An antibody Fv against a HicB family antitoxin

The target was a HicB family antitoxin from a type II toxin-antitoxin system of Planctomycetota. The site spanned a set of strands, their loops and a neighbouring helical face, mixing nonpolar and charged side chains.

Target sequence: MLAEAGRIASTYSYVVEPSEEAGGYFGRTLELPYVMGDGRTQEACIDSVREATICAIATMLERGESPPEGATSPRSEQVNIRLTAMERLRIDLEARRAGFRSVSDYIRTAALRGTD

Starting Fv: VH: EVQLVESGGGLVQPGGSLRLSCAASGLTSVFFQMSWVRQAPGKGLEWVSVFFGRHFPYNADSVKGRFTISRDNSKNTLYLQMNSLRAEDTAVYYCARMDYFEPQEVWGQGTTVTVSS VL: DIQMTQSPSSLSASVGDRVTITCRASQSIGNFLNWYQQKPGKAPKLLIYAANYLQSGVPSRFSGSGSGTDFTLTISSLQPEDFAIYYCQEFGYYPRGGTFGPGTKVDIK

A model of the two together, with the target as the first chain:
Amino acid sequence: MLAEAGRIASTYSYVVEPSEEAGGYFGRTLELPYVMGDGRTQEACIDSVREATICAIATMLERGESPPEGATSPRSEQVNIRLTAMERLRIDLEARRAGFRSVSDYIRTAALRGTD
Amino acid sequence: EVQLVESGGGLVQPGGSLRLSCAASGLTSVFFQMSWVRQAPGKGLEWVSVFFGRHFPYNADSVKGRFTISRDNSKNTLYLQMNSLRAEDTAVYYCARMDYFEPQEVWGQGTTVTVSS
Amino acid sequence: DIQMTQSPSSLSASVGDRVTITCRASQSIGNFLNWYQQKPGKAPKLLIYAANYLQSGVPSRFSGSGSGTDFTLTISSLQPEDFAIYYCQEFGYYPRGGTFGPGTKVDIK
């Protein structure tokens, strides 16, 4: 159970946000957003949320529940779109504001928000 | 097993201050969220303040600048310092706790705050 | 800010009835919605988390469904102990407290 939970958790995406008010970092798991973590550094925060995620997945497996599919599972499908220059600029800016490293990651996340 | 007991409620005049306590027993060392949720007479539930883990307080806009949530780890106690109290702060104040890894919530019985002259 | 609404604000039902309560968010919150039951003079009790997961110890007659903006709590066969006020709460994408819906009162008869 723990070994399988660890394997599943390795496919999950973790969001880390700075807290200007508290002077540290807050983390949550995209696939299980009630699962949280925190830390004074980004690394400590990621470790905290990952550990909590492993525990959550292990609990689900013990109950016979199916954990969600990890967001970092291999991506085998591609969709091509065309954008105006202004659309591309706006999407680039929104991706940057949301803390994404690539436009592709932002577009995928935004398009899938609210599904499931 | 975690149990939560609130205290510190009472009658206070507008502009006054009050400090609520939430004593926890049976806590583990695992990270968790603790919060204050209030309910005005005849009204619904409203979150007031939340403390994530050991370091991260957040307050609702309606109480920001007036209320301060804090935690004393040596006493396993969560506090809500309420300053500049107004009549609309009159409510039952509940303390609640949720583990980061399991969505089991534990609530206290509530403590009543009445703000009136 | 996310606004939460609930429908109906109150209802009357008989023991054995199927009861359906809806909750609507002003913007998509995925499946990040909790349902609570509160009886007079008591603290709220978590029934359903993440839209459709039943909390431990909650009877199976309770179920949740929905995603995005529209969510439903269903009680398949109402029991005398189910007369209470039911609240939804979003716990969306923020590391903050979540907004509660205004509540739905379920009365006998």

H: and L: mark the binder's heavy and light chains, and target residues have no prefix. Numbering is sequential along each chain, following no antibody scheme. All structures and effects came from comparing computed models, not from measurement. Each variant was made from the baseline, the best design up to that point.

1. H:F101V and H:E102V changed CDR-H3 of the starting design, which could not be placed reliably on the target. Our model estimated that the pair boosted binding, and it became the baseline. H:V101 lay against C55 and made a backbone hydrogen bond to T59, while H:V102 grazed T59 and R63. Compact nonpolar side chains may have suited the helical face, though neither mutation was tested alone.

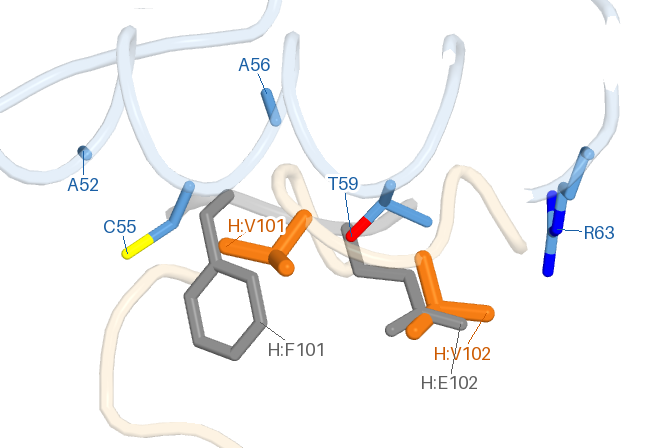
H:F101V and H:E102V beside A52, C55, A56, T59 and R63, with old side chains gray, new ones orange and target residues blue. Throughout, dashed lines are the polar contacts of just the one model drawn; the text counts only contacts that most of the models share.

2. H:Q33W replaced a CDR-H1 residue that brushed M36, and H:V102D one that grazed T59 and R63. The computed verdict was neutral, and the baseline stood. The tryptophan packed against M36 and the aspartate formed a salt bridge with R63. The cost of stripping water from the charges may have offset these gains.

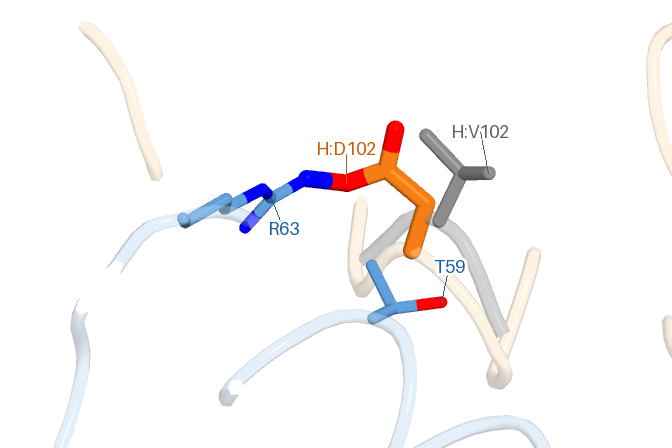
H:V102D with T59 and R63.

3. H:R54N exchanged a CDR-H2 arginine that only skimmed D38. Against the baseline, the prediction came back equivalent, and the arginine stayed. Asparagine skimmed D38 too, suggesting that the positive charge contributed little in this setting.

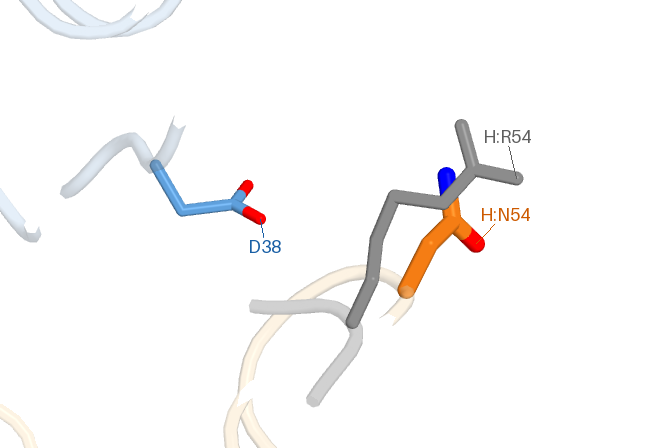
H:R54N next to D38.

4. H:H55V altered the next residue, also in faint contact with D38. The variant's predicted binding paralleled that of the baseline, which was retained. Valine rested on D38 and hydrogen-bonded to it through the backbone, while H:F56 reached R40 and H:Y58 reached A22. Why these additions brought no advantage was unclear.

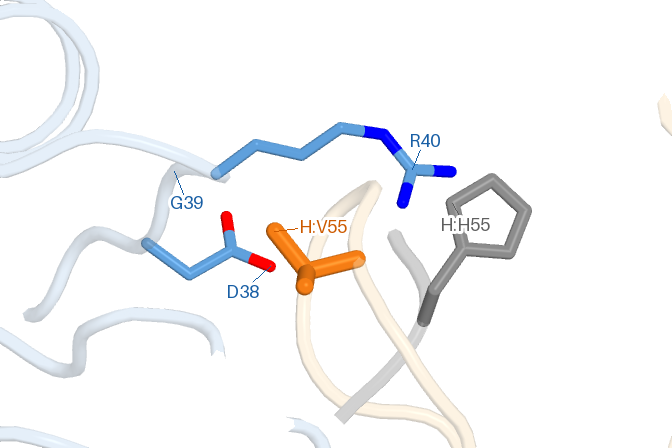
H:H55V with D38, G39 and R40.

5. H:F56Y added a hydroxyl to a ring lying against A22, G24 and D38, and L:G92L enlarged a CDR-L3 glycine at the edge of R28. Together they were predicted to disfavor binding and were dropped. The Fv no longer had a dependable placement. Either the hydroxyl or the leucine could have crowded a close fit.

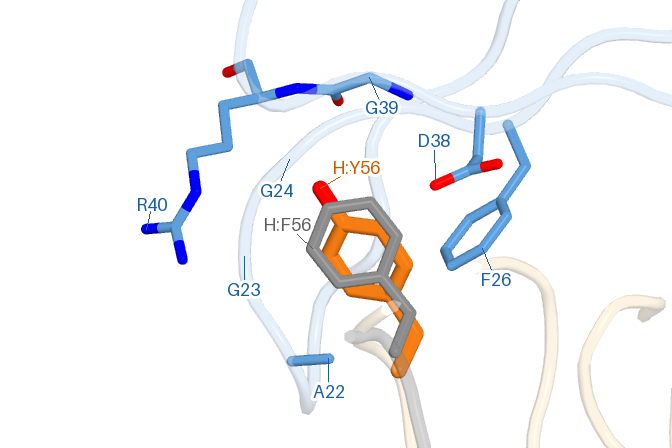
H:F56Y among A22, G23, G24, F26, D38, G39 and R40.

6. H:Y100L replaced a CDR-H3 tyrosine that covered Y34, V35 and M36. The model estimated no real change in binding, so the tyrosine remained. Leucine held only M36, but H:F52 gained D38 and L:Y94 gained M36. An aliphatic side chain appeared adequate on this nonpolar patch, perhaps because others compensated.

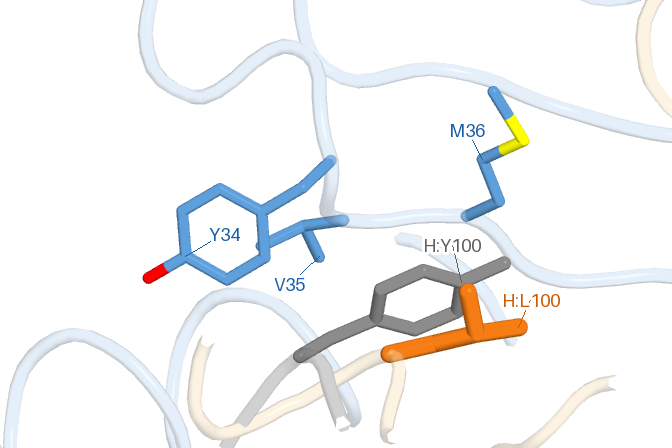
H:Y100L over Y34, V35 and M36.

7. H:F31V shrank a CDR-H1 ring seated on E51, A52 and C55, and H:Y100E put an acid on the Y34 to M36 patch. The computed verdict was a loss, and neither was kept. The model could not settle on a binding mode. Reduced coverage of the helix, a charge on nonpolar surface, or both could have been responsible.

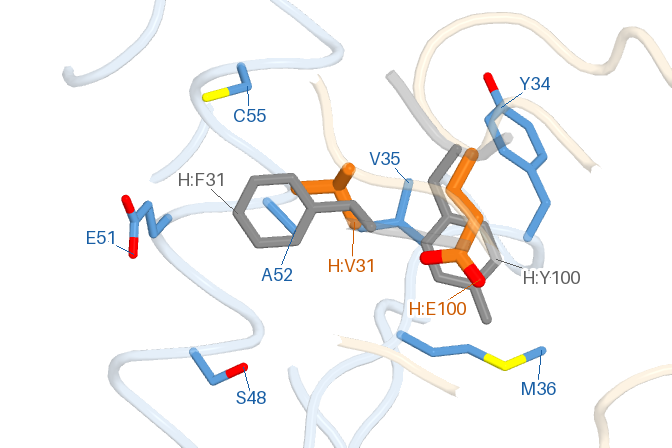
H:Y100E and H:F31V with Y34, V35, M36, S48, E51, A52 and C55.

8. L:F32Y added a hydroxyl to a CDR-L1 ring that touched L30 and P33. The prediction came back better, making this the baseline. Tyrosine lay against R28 and P33, while L:N31 picked up P33 and L:Y94 picked up M36. It probably suited this boundary by offering a ring to the proline and a polar tip toward the arginine.

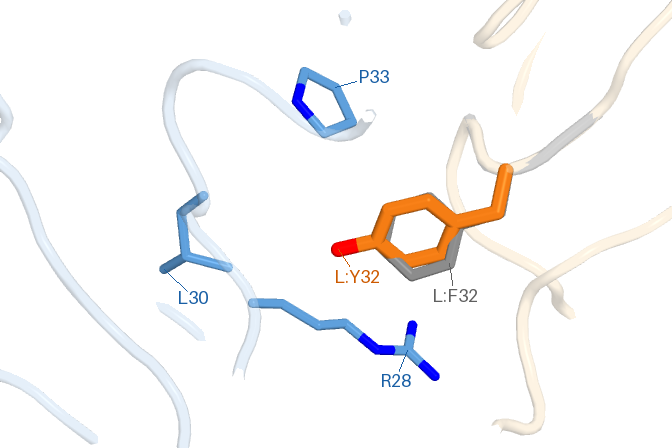
L:F32Y with R28, L30 and P33, the old binder laid onto the new pose.

9. H:F56S removed the ring now contacting A22, G24, F26, D38 and G39, and H:Y100D replaced the tyrosine on M36. Predicted binding fell far below the baseline, and the variant was discarded. Its position on the target became uncertain. Both mutations traded a large ring for a small polar group, plausibly giving up much nonpolar burial, but their shares could not be separated.

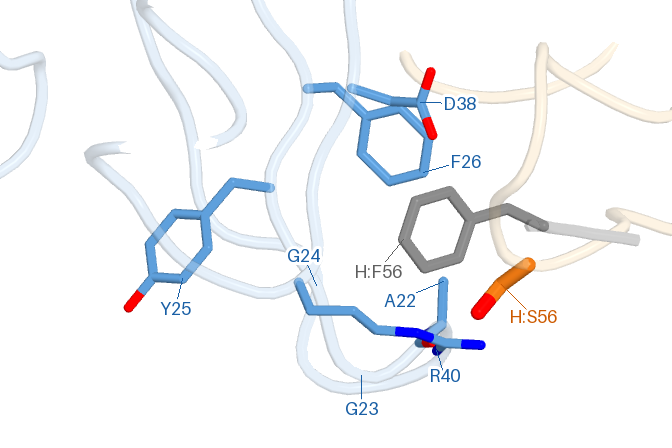
H:F56S with A22, G23, G24, Y25, F26, D38 and R40, the variant laid onto the earlier design's pose.

10. L:Y93R replaced a CDR-L3 tyrosine in marginal contact with R28. It was predicted to favor binding and was carried forward. The arginine made no lasting contact itself, but L:P95 met A22 and L:R96 formed a salt bridge with E21. The benefit may have been indirect, through a reseated loop.

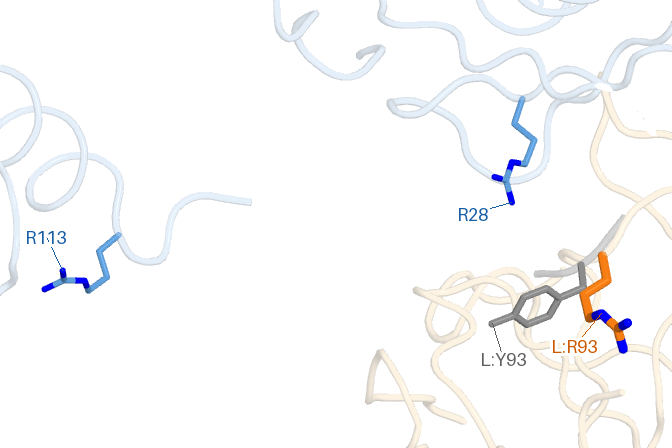
L:Y93R with R28 and R113.

11. H:F56L changed the ring resting on G24, F26, D38, G39 and R40, and L:P95I a proline on A22 and F26. The model estimated that binding diminished greatly, and both were rejected. Isoleucine kept the proline's partners, but leucine merely brushed D38. The Fv shifted, gaining a salt bridge from H:R54 to E51 and a hydrogen bond from L:Y32 to R28, while H:F31 left E51 and A52 and H:F52 left F26. The new polar links apparently could not replace the lost packing.

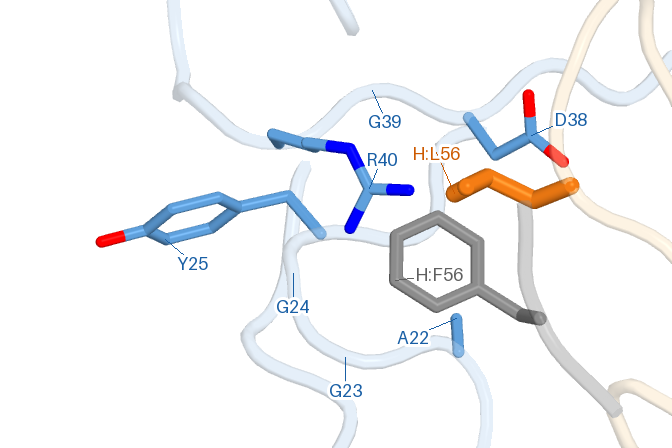
H:F56L with A22, G23, G24, Y25, D38, G39 and R40.

12. H:R54N was tried on the current baseline, where the arginine still only skimmed D38. The computed verdict was a loss, so arginine stayed. Asparagine kept the faint contact and H:F52 gained G37, but the H:Y58 hydrogen bond to E21, the L:G92 backbone bond to R28 and the L:P95 contact with A22 disappeared. Nothing local explained the difference from variant 3; the effect seemed to depend on the surrounding design.

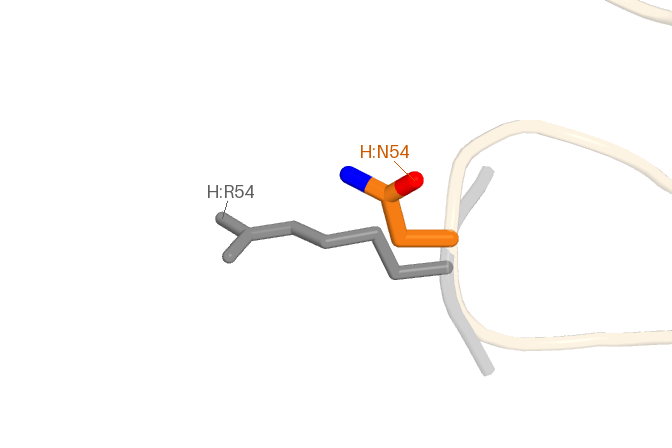
H:R54N, with no target residue close enough to be drawn.

13. H:M98L changed a CDR-H3 residue with no persistent target contact. The prediction came back worse, and methionine was retained. Leucine grazed M36, while L:P95 lost A22. A branched side chain may have disturbed the support beneath the loops.

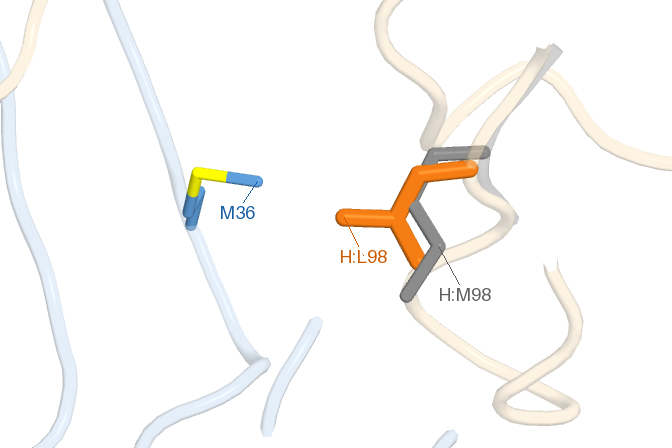
H:M98L near M36.

14. H:F52M replaced a CDR-H2 ring on F26, M36 and D38, and H:F56L its partner on G24, F26 and D38 to R40. The variant was predicted to underperform the baseline and was set aside. Methionine kept F26 and M36, leucine touched A22, F26 and D38, and H:R54 and H:H55 gained backbone hydrogen bonds to D38. However, H:Y58 lost its bond to E21, and L:Y94 left F26 and R28. Leucine may have covered the flat, glycine-rich surface less well than a ring.

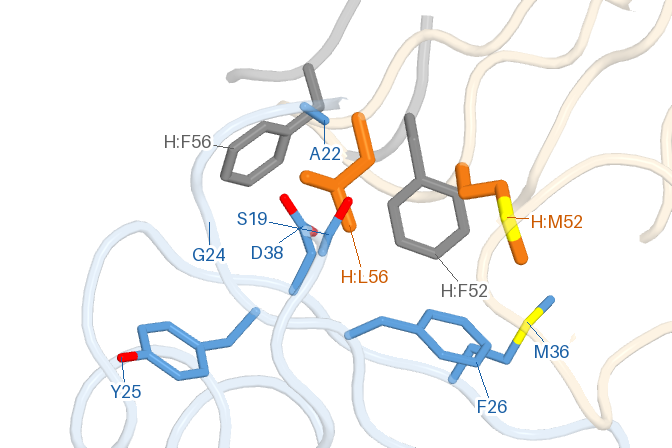
H:F56L and H:F52M with S19, A22, G24, Y25, F26, M36 and D38.

15. H:V101T made the residue on A52 and C55 more polar, and H:V102Y enlarged the one grazing T59 and R63. The pair was predicted to disfavor binding and was not adopted. Threonine added A56 and tyrosine lay more fully against T59 and R63, but L:G92 lost its backbone bond to R28. A buried hydroxyl or extra bulk may have outweighed the wider contact.

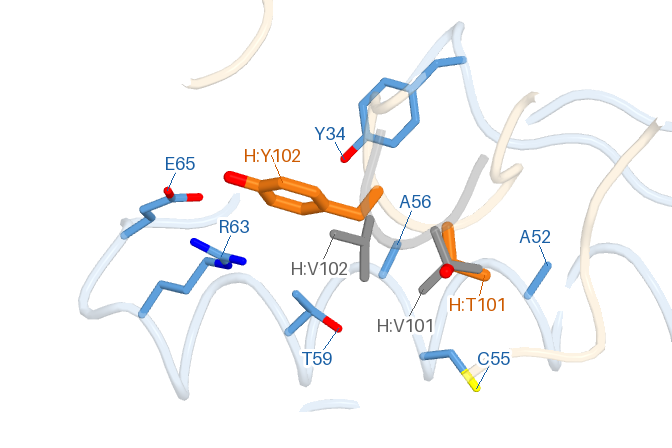
H:V101T and H:V102Y with Y34, A52, C55, A56, T59, R63 and E65.

16. H:F52M, at the ring on F26, M36 and D38, was combined with H:Y100L, at the tyrosine on V35 and M36. The model estimated that binding improved, and both were kept. Methionine held F26, and leucine lightly touched Y34, V35, M36 and A56. H:R54 and H:H55 gained backbone bonds to D38, although H:F56 left F26 and the bonds from H:Y58 to E21 and L:G92 to R28 were lost. Slimmer side chains may have let CDR-H2 settle against D38. The same backbone bonds had appeared in variant 14, so they alone did not explain the gain.

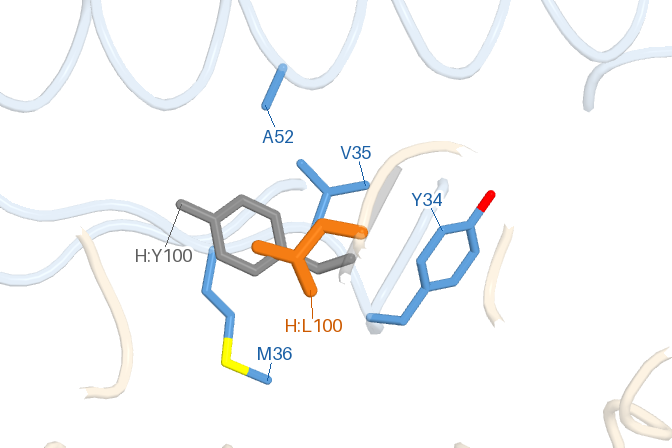
H:Y100L with Y34, V35, M36 and A52.

The best design was variant 16, carrying H:F52M, H:Y100L, H:F101V, H:E102V, L:F32Y and L:Y93R. Its predicted binding was far better than that of the start, with moderate confidence in the modelled interface.

Final Fv: VH: EVQLVESGGGLVQPGGSLRLSCAASGLTSVFFQMSWVRQAPGKGLEWVSVFMGRHFPYNADSVKGRFTISRDNSKNTLYLQMNSLRAEDTAVYYCARMDLVVPQEVWGQGTTVTVSS VL: DIQMTQSPSSLSASVGDRVTITCRASQSIGNYLNWYQQKPGKAPKLLIYAANYLQSGVPSRFSGSGSGTDFTLTISSLQPEDFAIYYCQEFGRYPRGGTFGPGTKVDIK

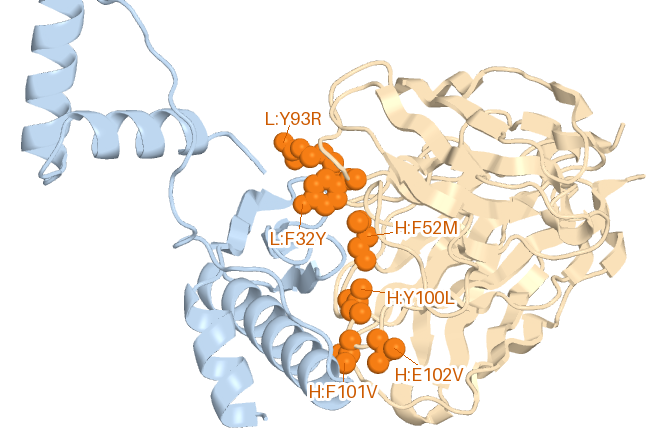
The final complex, with the target pale blue, the binder pale orange and side chains that differ from the start as orange spheres.

On the helical face, the predictions favored a ring at H:31 over E51, A52 and C55, with compact valines at H:101 and H:102 against C55, T59 and R63. On the strands, they favored phenylalanine at H:56, a nonpolar side chain at H:52 against F26, and CDR-H2 backbone bonds to D38. Position H:100 accepted tyrosine or leucine. In the light chain, they favored tyrosine at L:32, between P33 and R28, and arginine at L:93, which finally paired with E17 despite the like charge of R28 nearby. Around the rim, H:Y58 hydrogen-bonded to S19, H:K64 paired with E21, L:P95 met S19 and F26, and H:P103 and L:Y49 lay against Y34.

The predictions argued against replacing H:F56 or placing an acid at H:100, though these changes were only tested alongside others. They also favored keeping H:R54 and H:M98, despite their sparse side-chain contacts. An added contact or salt bridge was not enough by itself to improve predicted binding.